Substitutions in a minibinder against a ricin B-type lectin domain

The target is the ricin B-type lectin domain of probable N-acetylgalactosaminyltransferase 9 from Caenorhabditis elegans.

Target sequence: AYGALHTVVSGTRMCTDTLQRDEKMSQLLGVFHCQGKGSSPQLMSLSKEGNLRRENTCASEENGNIRMKTCSKKAQFNERWAYENKMIRNLKSGKCMSTANLKPGDNAIVVECDEKDEHQKWNFI

Starting binder sequence: MSENEIRRLAPIGYVAAETDMPDDEFLSELNPRERRLVLAGRAEYLRTGSLAAAVERVRRLVAQ

The predicted pose of the binder on its target:
């Protein structure tokens, strides 16, 4: 539900994960093997205001990747998301979060939304 | 207007309804047509509590 912490699981059985990578890559949201037990880097919430949060950071789409940044108090649609039909759509680009062609440890991406593509289906559990 | 654009715009109205910010600030990125559609979706969302209804309302307006 809105505001509650969830594991965000793709239809291809990978989970969003803030990953503990060094340096610059530590700010980008990634995908990894689902831990199943509420692993902290895999726990996120989606707020009614459309913020996809991990702790005090918000997922912000930048050039097809997703950066976890301090949440903005302004409109900034690139850090606003809607969850509908199992798809996580960015409200600036209109693109959907996807695991297509990703391996565990890769950055999460957004792609043109396609309701028939299992890589773009997500469950908050 | 494509189905993807409708599905991008309609949730903006829902998000706007949940965000404590003036409309002219929150919706400043939208052109006049987009703004009208978003506000229509918001009104439907507030009336029904349903994002699906908001999407359908926007879709119907686009089809006019």
């Amino acid at each position: 539900a809105y505001g509650a912490l969830h594991t965000v699981v793709s239809g291809t059985r990978m989970c969003t994960d803030t990953l503990q990578r060094d340096e610059k890559m530590s700010q980008l949201l990634g995908v990894f093997h689902c831990q199943g037990k509420g692993s902290s880097p895999q726990l996120m919430s989606l707020s009614k205001e459309g913020n996809l949060r991990r702790e005090n950071t918000c997922a912000s789409e930048e050039n097809g990747n997703i950066r976890m940044k301090t949440c903005s108090k302004k409109a900034q649609f690139n850090e606003r998301w809607a969850y509908e039909n199992k798809m996580i759509r960015n409200l600036k680009s209109g693109k959907c979060m996807s695991t297509a062609n990703l391996k565990p440890g890769d950055n999460a991406i957004v792609v043109e939304c396609d309701e028939k593509d299992e890589h773009q289906k997500w469950n908050f559990i | 207007m494509s189905e993807n654009e409708i599905r991008r715009l309609a949730p903006i109205g829902y998000v706007a309804a949940e965000t404590d910010m003036p409309d002219d600030e929150f919706l400043s990125e939208l052109n006049p047509r987009e703004r009208r559609l978003v506000l229509a979706g918001r009104a439907e969302y507030l009336r029904t509590g349903s994002l699906a209804a908001a999407v359908e309302r926007v879709r119907r307006l686009v089809a006019q």

The structures and binding effects are computed rather than measured, and may be mistaken.

1. R8→Y replaces an arginine on the binder's first helix that hydrogen-bonds to the backbone of target L91 and lies against L91 and G94. The predicted effect is strongly unfavorable for binding. No reliable bound arrangement emerges, but a rigid ring probably cannot reproduce arginine's reach to that backbone. The starting design remains the parent sequence.

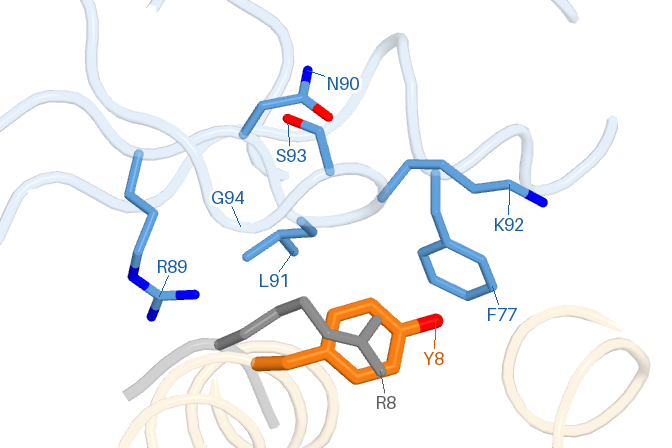
R8→Y, with the old side chain gray, the new one orange and target residues, including R89, L91 and G94, blue. Only one of the repeated predictions is pictured each time, with dashes for its possible hydrogen bonds; the text counts only contacts that most of the models share.

2. E18→N + T19→V alters the end of helix 1 and the following loop, where E18 rests against target K48 and E49, and T19 grazes target E49 and R80. The computed outcome for engagement of the target is a large loss. The binder has no convincing placement, and this pair alone cannot tell us which substitution is responsible.

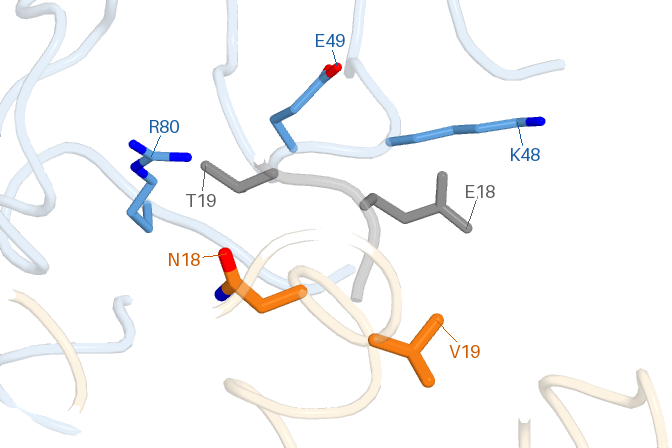
E18→N + T19→V, overlaid on the parent's pose beside target K48, E49 and R80.

3. R8→M exchanges the arginine that meets target L91 and G94 for a flexible, uncharged side chain. This is expected to lower affinity sharply. The complex is too uncertain to read, though methionine cannot donate the hydrogen bond to the L91 backbone, which suggests that length and flexibility are insufficient here.

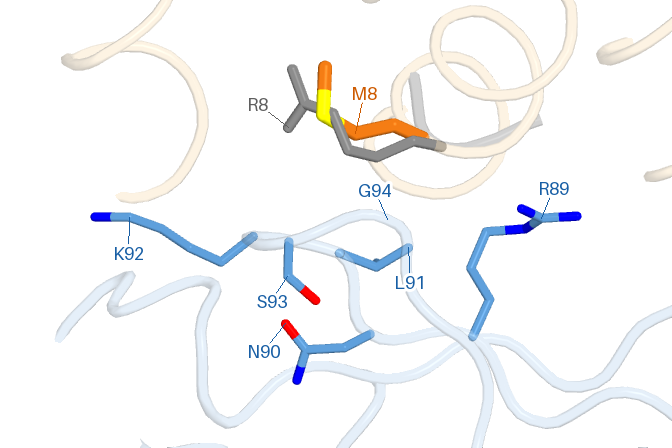
R8→M, overlaid on the parent's pose near target R89, L91 and G94.

4. E18→D shortens the binder side chain lying against target K48 and E49 while keeping its charge. This variant is predicted to be a much weaker binder than the parent sequence. It settles into no dependable position; perhaps the shorter acid gives up packing while still repelling E49.

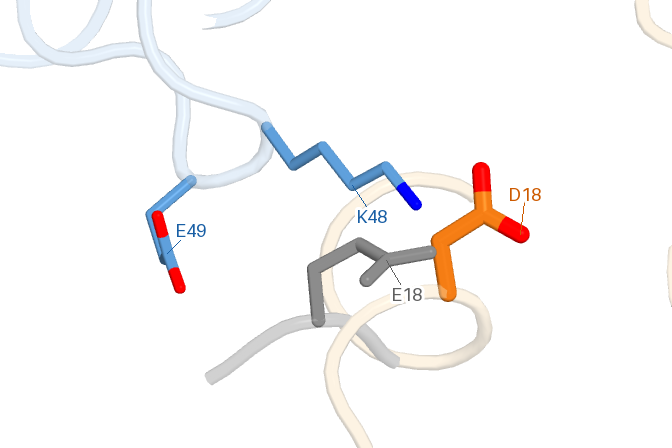
E18→D beside target K48 and E49.

5. T19→V, now alone, swaps a hydroxyl for a methyl in the loop residue that brushes target E49 and R80. In the model it appears to impair binding severely. No trustworthy complex forms, and threonine's marginal contacts do not explain so large an effect.

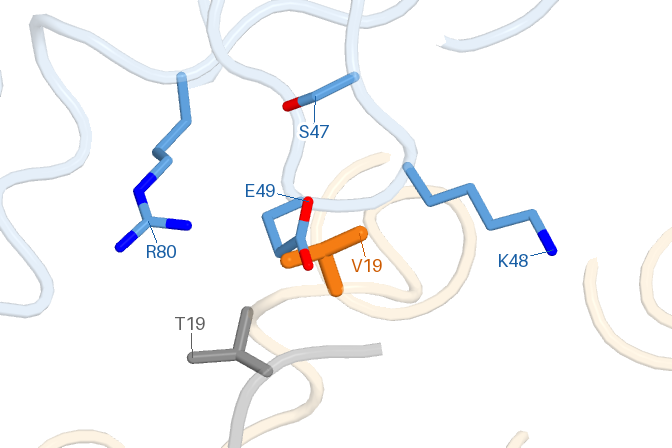
T19→V, overlaid on the parent's pose near target S47, K48, E49 and R80.

6. E18→N, also alone, puts a neutral amide where glutamate touches target K48 and E49. According to the structural model, it increases binding. N18 keeps the contact with K48, and binder Y14 gains a hydrogen bond to target Y2. Since the similarly sized aspartate fares badly, the likely benefit is removing negative charge beside E49. This variant becomes the parent sequence.

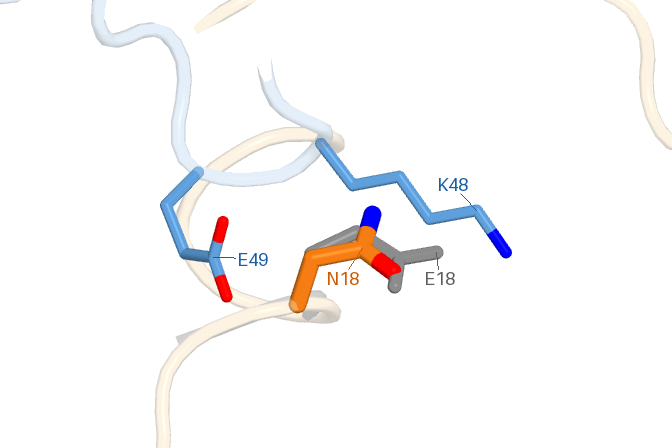
E18→N beside target K48 and E49.

7. P11→Q + T19→V replaces a helix 1 proline seated against target A82 and L91, and the threonine now resting on target E49. The predicted effect is strongly favorable for binding, and both substitutions are carried forward. Q11 touches A82 and hydrogen-bonds to target E84 and R89, while V19 meets target K48 and E49. Binder N4 shifts its hydrogen bond from the backbone of target G94 to that of C113, and binder V15 reaches L91. This sequence differs from variant 2 only by Q11, so glutamine makes the difference there, probably through its hydrogen bonds and perhaps a more regular helix. Whether V19 helps remains open.

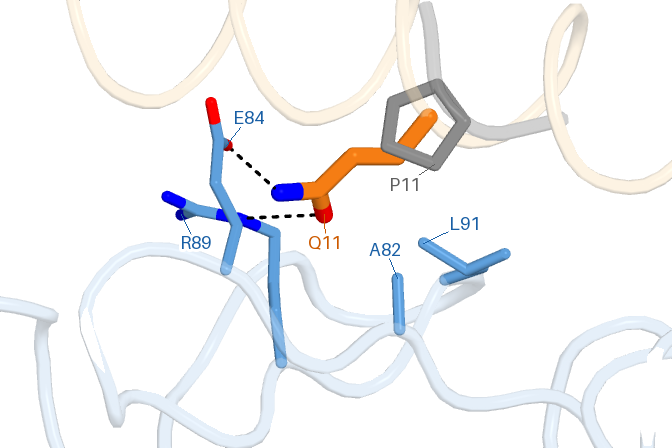
P11→Q among target A82, E84, R89 and L91.

8. V15→D introduces an acid where a helix 1 valine lies against target E49 and L91. The modelled outcome for engagement is a large loss. There is no credible bound structure to inspect, but a carboxylate would plausibly repel E49 and be poorly solvated against the leucine.

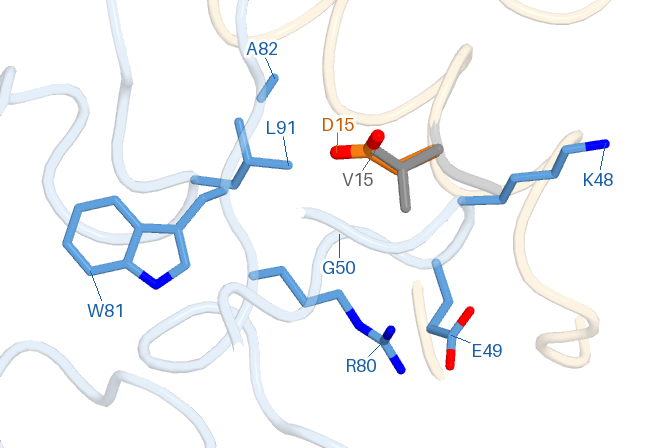
V15→D, overlaid on the parent's pose near target E49, A82 and L91.

9. Q11→I removes the binder amide that touches target A82 and hydrogen-bonds to E84 and R89. It is expected to lower affinity greatly. I11 contacts target L91 instead, while binder V15 loses L91 and binder N18 loses target K48. A new hydrogen bond from binder E29 to the backbone of target F77 apparently cannot make up for those glutamine supplied.

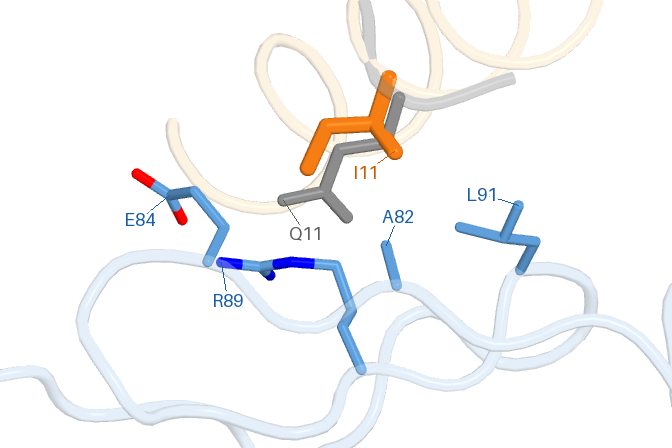
Q11→I among target A82, E84, R89 and L91.

10. R8→I places a branched hydrocarbon where arginine contacts target G94 and bonds to the L91 backbone. The variant is predicted to bind more weakly than the parent sequence. I8 retains only G94, and binder N4 moves its hydrogen bond from target C113 back to G94. As with tyrosine and methionine, losing arginine's hold on the backbone is the likely cost.

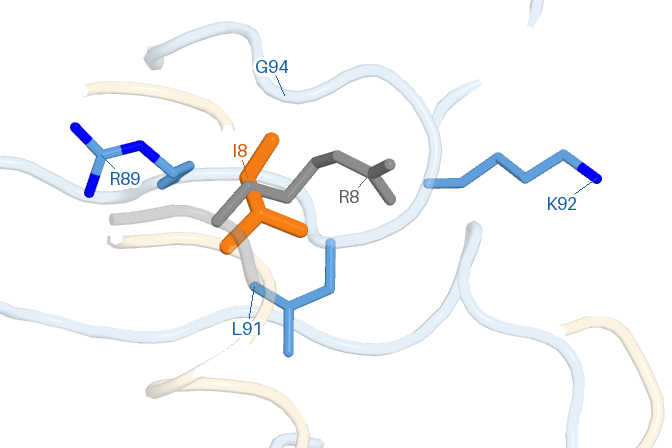
R8→I near target R89, L91, K92 and G94.

11. Q11→R puts a longer, positive side chain in place of the glutamine that sits on target A82 and links E84 and R89. It appears to impair modelled binding severely, leaving the binder's position unresolved. Arginine could in principle pair with E84, but it may crowd the site and repel R89.

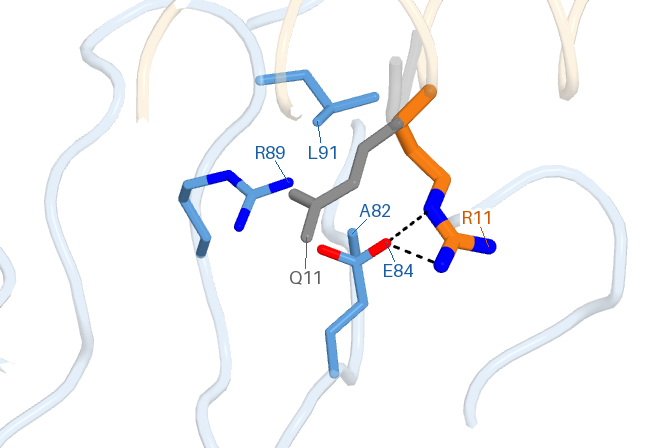
Q11→R among target A82, E84, R89 and L91.

12. Q11→F + M21→R changes that same glutamine, bonded to target E84 and R89, and a loop methionine touching target R80. According to the structural model, the pair greatly decreases binding. F11 lies against target A82, E84, R89 and L91 without hydrogen bonds, and R21 finds no lasting partner. Broad packing seems a poor substitute for the amide, although either substitution could contribute.

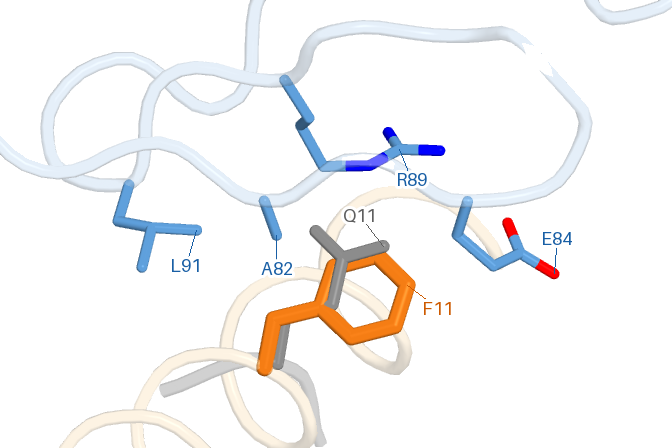
Q11→F among target A82, E84, R89 and L91.

13. L39→R changes a helix 3 leucine that makes no persistent contact with the target. The predicted effect is favorable for binding, and R39 joins the parent sequence. The arginine also stays off the interface, but binder N18 gains contact with target E49, and target K74 now touches binder M21 and forms a salt bridge with binder E25. The benefit is presumably indirect; the contacts do not show how it arises.

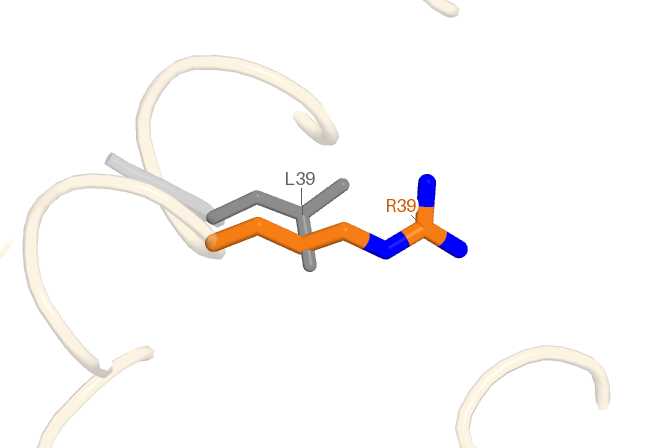
L39→R, with no target residue near enough to be drawn.

14. Q11→V + L51→Y alters the glutamine bonded to target E84 and R89 and a helix 4 leucine that also leans on E84. The computed outcome for engagement is a large loss. V11 touches target A82 and L91, and Y51 stays against E84, but the glutamine's hydrogen bonds disappear, as does the salt bridge from binder R7 to E84. Disruption around E84 is a likely cause, though the substitutions cannot be separated.

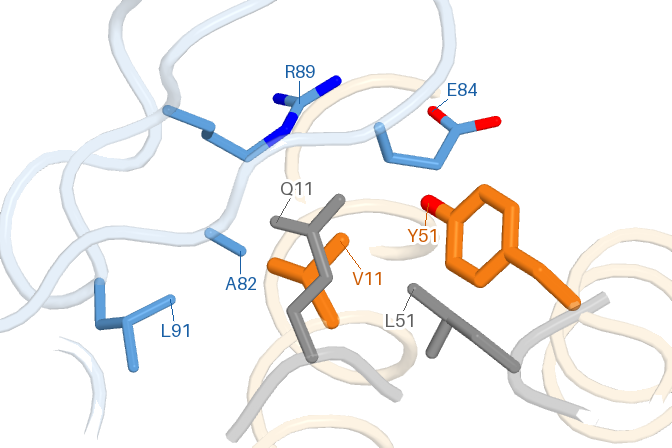
Q11→V + L51→Y near target A82, E84, R89 and L91.

15. F26→N replaces a helix 2 ring resting against target F77 and R80 with a small polar group. It is expected to lower affinity. N26 contacts only target A75, and binder M21 and E25 let go of target K74. Asparagine probably lacks the surface to cover F77 and the long side chain of R80.

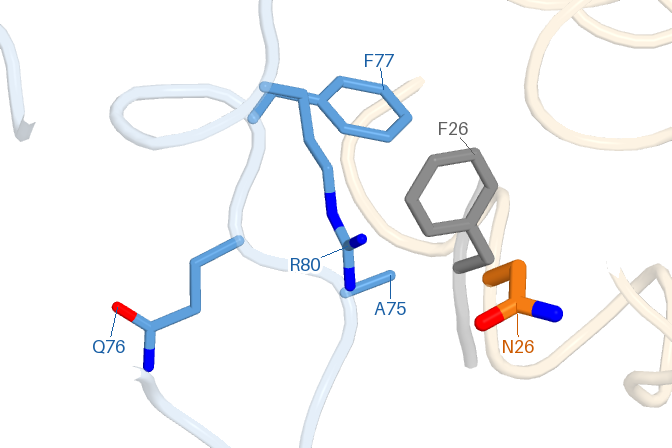
F26→N near target A75, Q76, F77 and R80.

16. L51→A trims the binder leucine beside target E84 to a methyl group. This variant is predicted to be a much weaker binder than the parent sequence. A51 has no stable target contact, binder N18 leaves target E49, and the contacts with target K74 lapse. Leucine may brace the polar network around E84 or support the binder's fold; its own contact hardly explains the size of the loss.

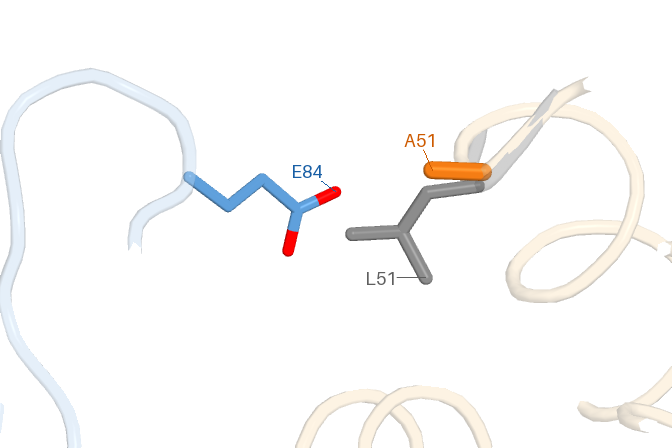
L51→A beside target E84.

17. Q11→L + I12→Q reverses the polarity of adjacent binder positions: Q11 bonds to target E84 and R89, while I12 nestles against target F77 and L91. In the model the pair appears to impair binding. L11 keeps only target A82. Q12 preserves isoleucine's contacts and bonds to the L91 backbone, while binder R8 loses its bond there. The loss is milder than in other variants lacking glutamine at 11 since its introduction, so Q12 might compensate partly, but neither substitution is tested alone.

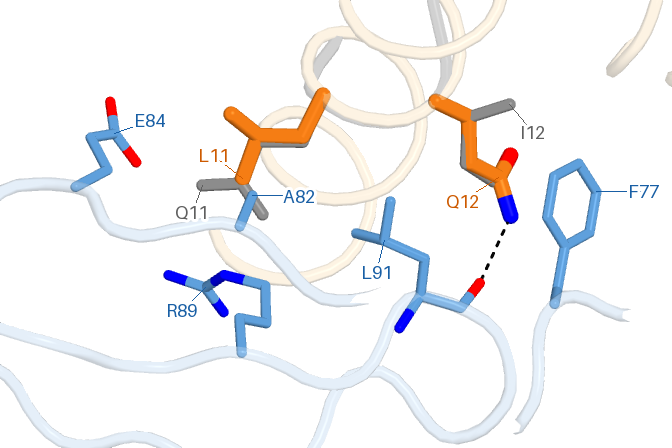
Q11→L + I12→Q near target F77, A82, E84, R89 and L91.

18. E29→M removes the charge from a binder loop residue that touches target F77 and forms a salt bridge with target K92. According to the structural model, it sharply decreases binding. M29 still lies against K92, but the ion pair and the F77 contact are gone, which suggests that this lysine is better met by an acid than by packing alone.

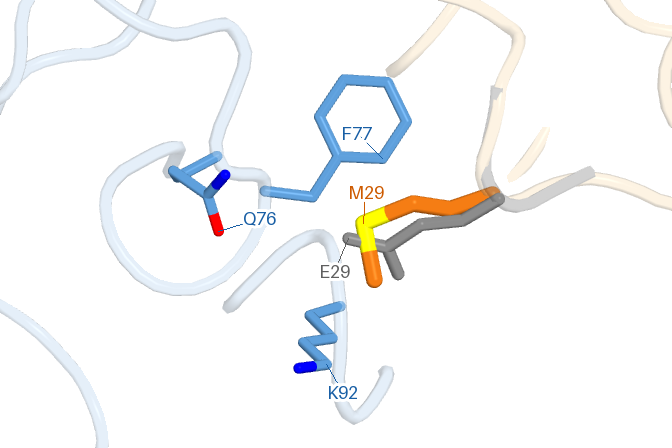
E29→M near target Q76, F77 and K92.

The best design is variant 13, carrying P11→Q + E18→N + T19→V + L39→R. It is predicted to bind far better than the starting design, with a confidently modelled interface.

Final binder sequence: MSENEIRRLAQIGYVAANVDMPDDEFLSELNPRERRLVRAGRAEYLRTGSLAAAVERVRRLVAQ

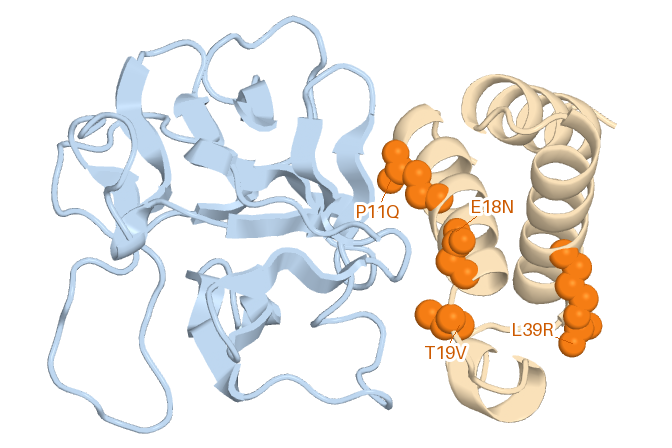
The whole final complex, with the target pale blue, the binder pale orange and the side chains that differ from the start as orange spheres.

The predictions favor a binder whose first helix combines specific hydrogen bonds with nonpolar packing. Glutamine at 11 suits target E84 and R89, probably because a neutral amide can both donate and accept. Arginine at 8 holds the backbone of target L91, while binder I12 and V15 cover that leucine. Binder R7 pairs with target E84 and E115, though it is never varied. Beyond this helix, the models prefer a large nonpolar ring at 26 against target F77 and R80, an acid at 29 for target K92, and leucine at 51 beside E84. Binder R39 seems to help indirectly, and V19 appears in an improved design only alongside Q11.

They argue against acids at binder positions 15 and 18 near target E49, with neutral asparagine preferred at 18. They also disfavor hydrophobic or positive replacements for Q11, aromatic or aliphatic replacements for R8, small side chains at 26 and 51, and trading the charge at 29 for nonpolar contact.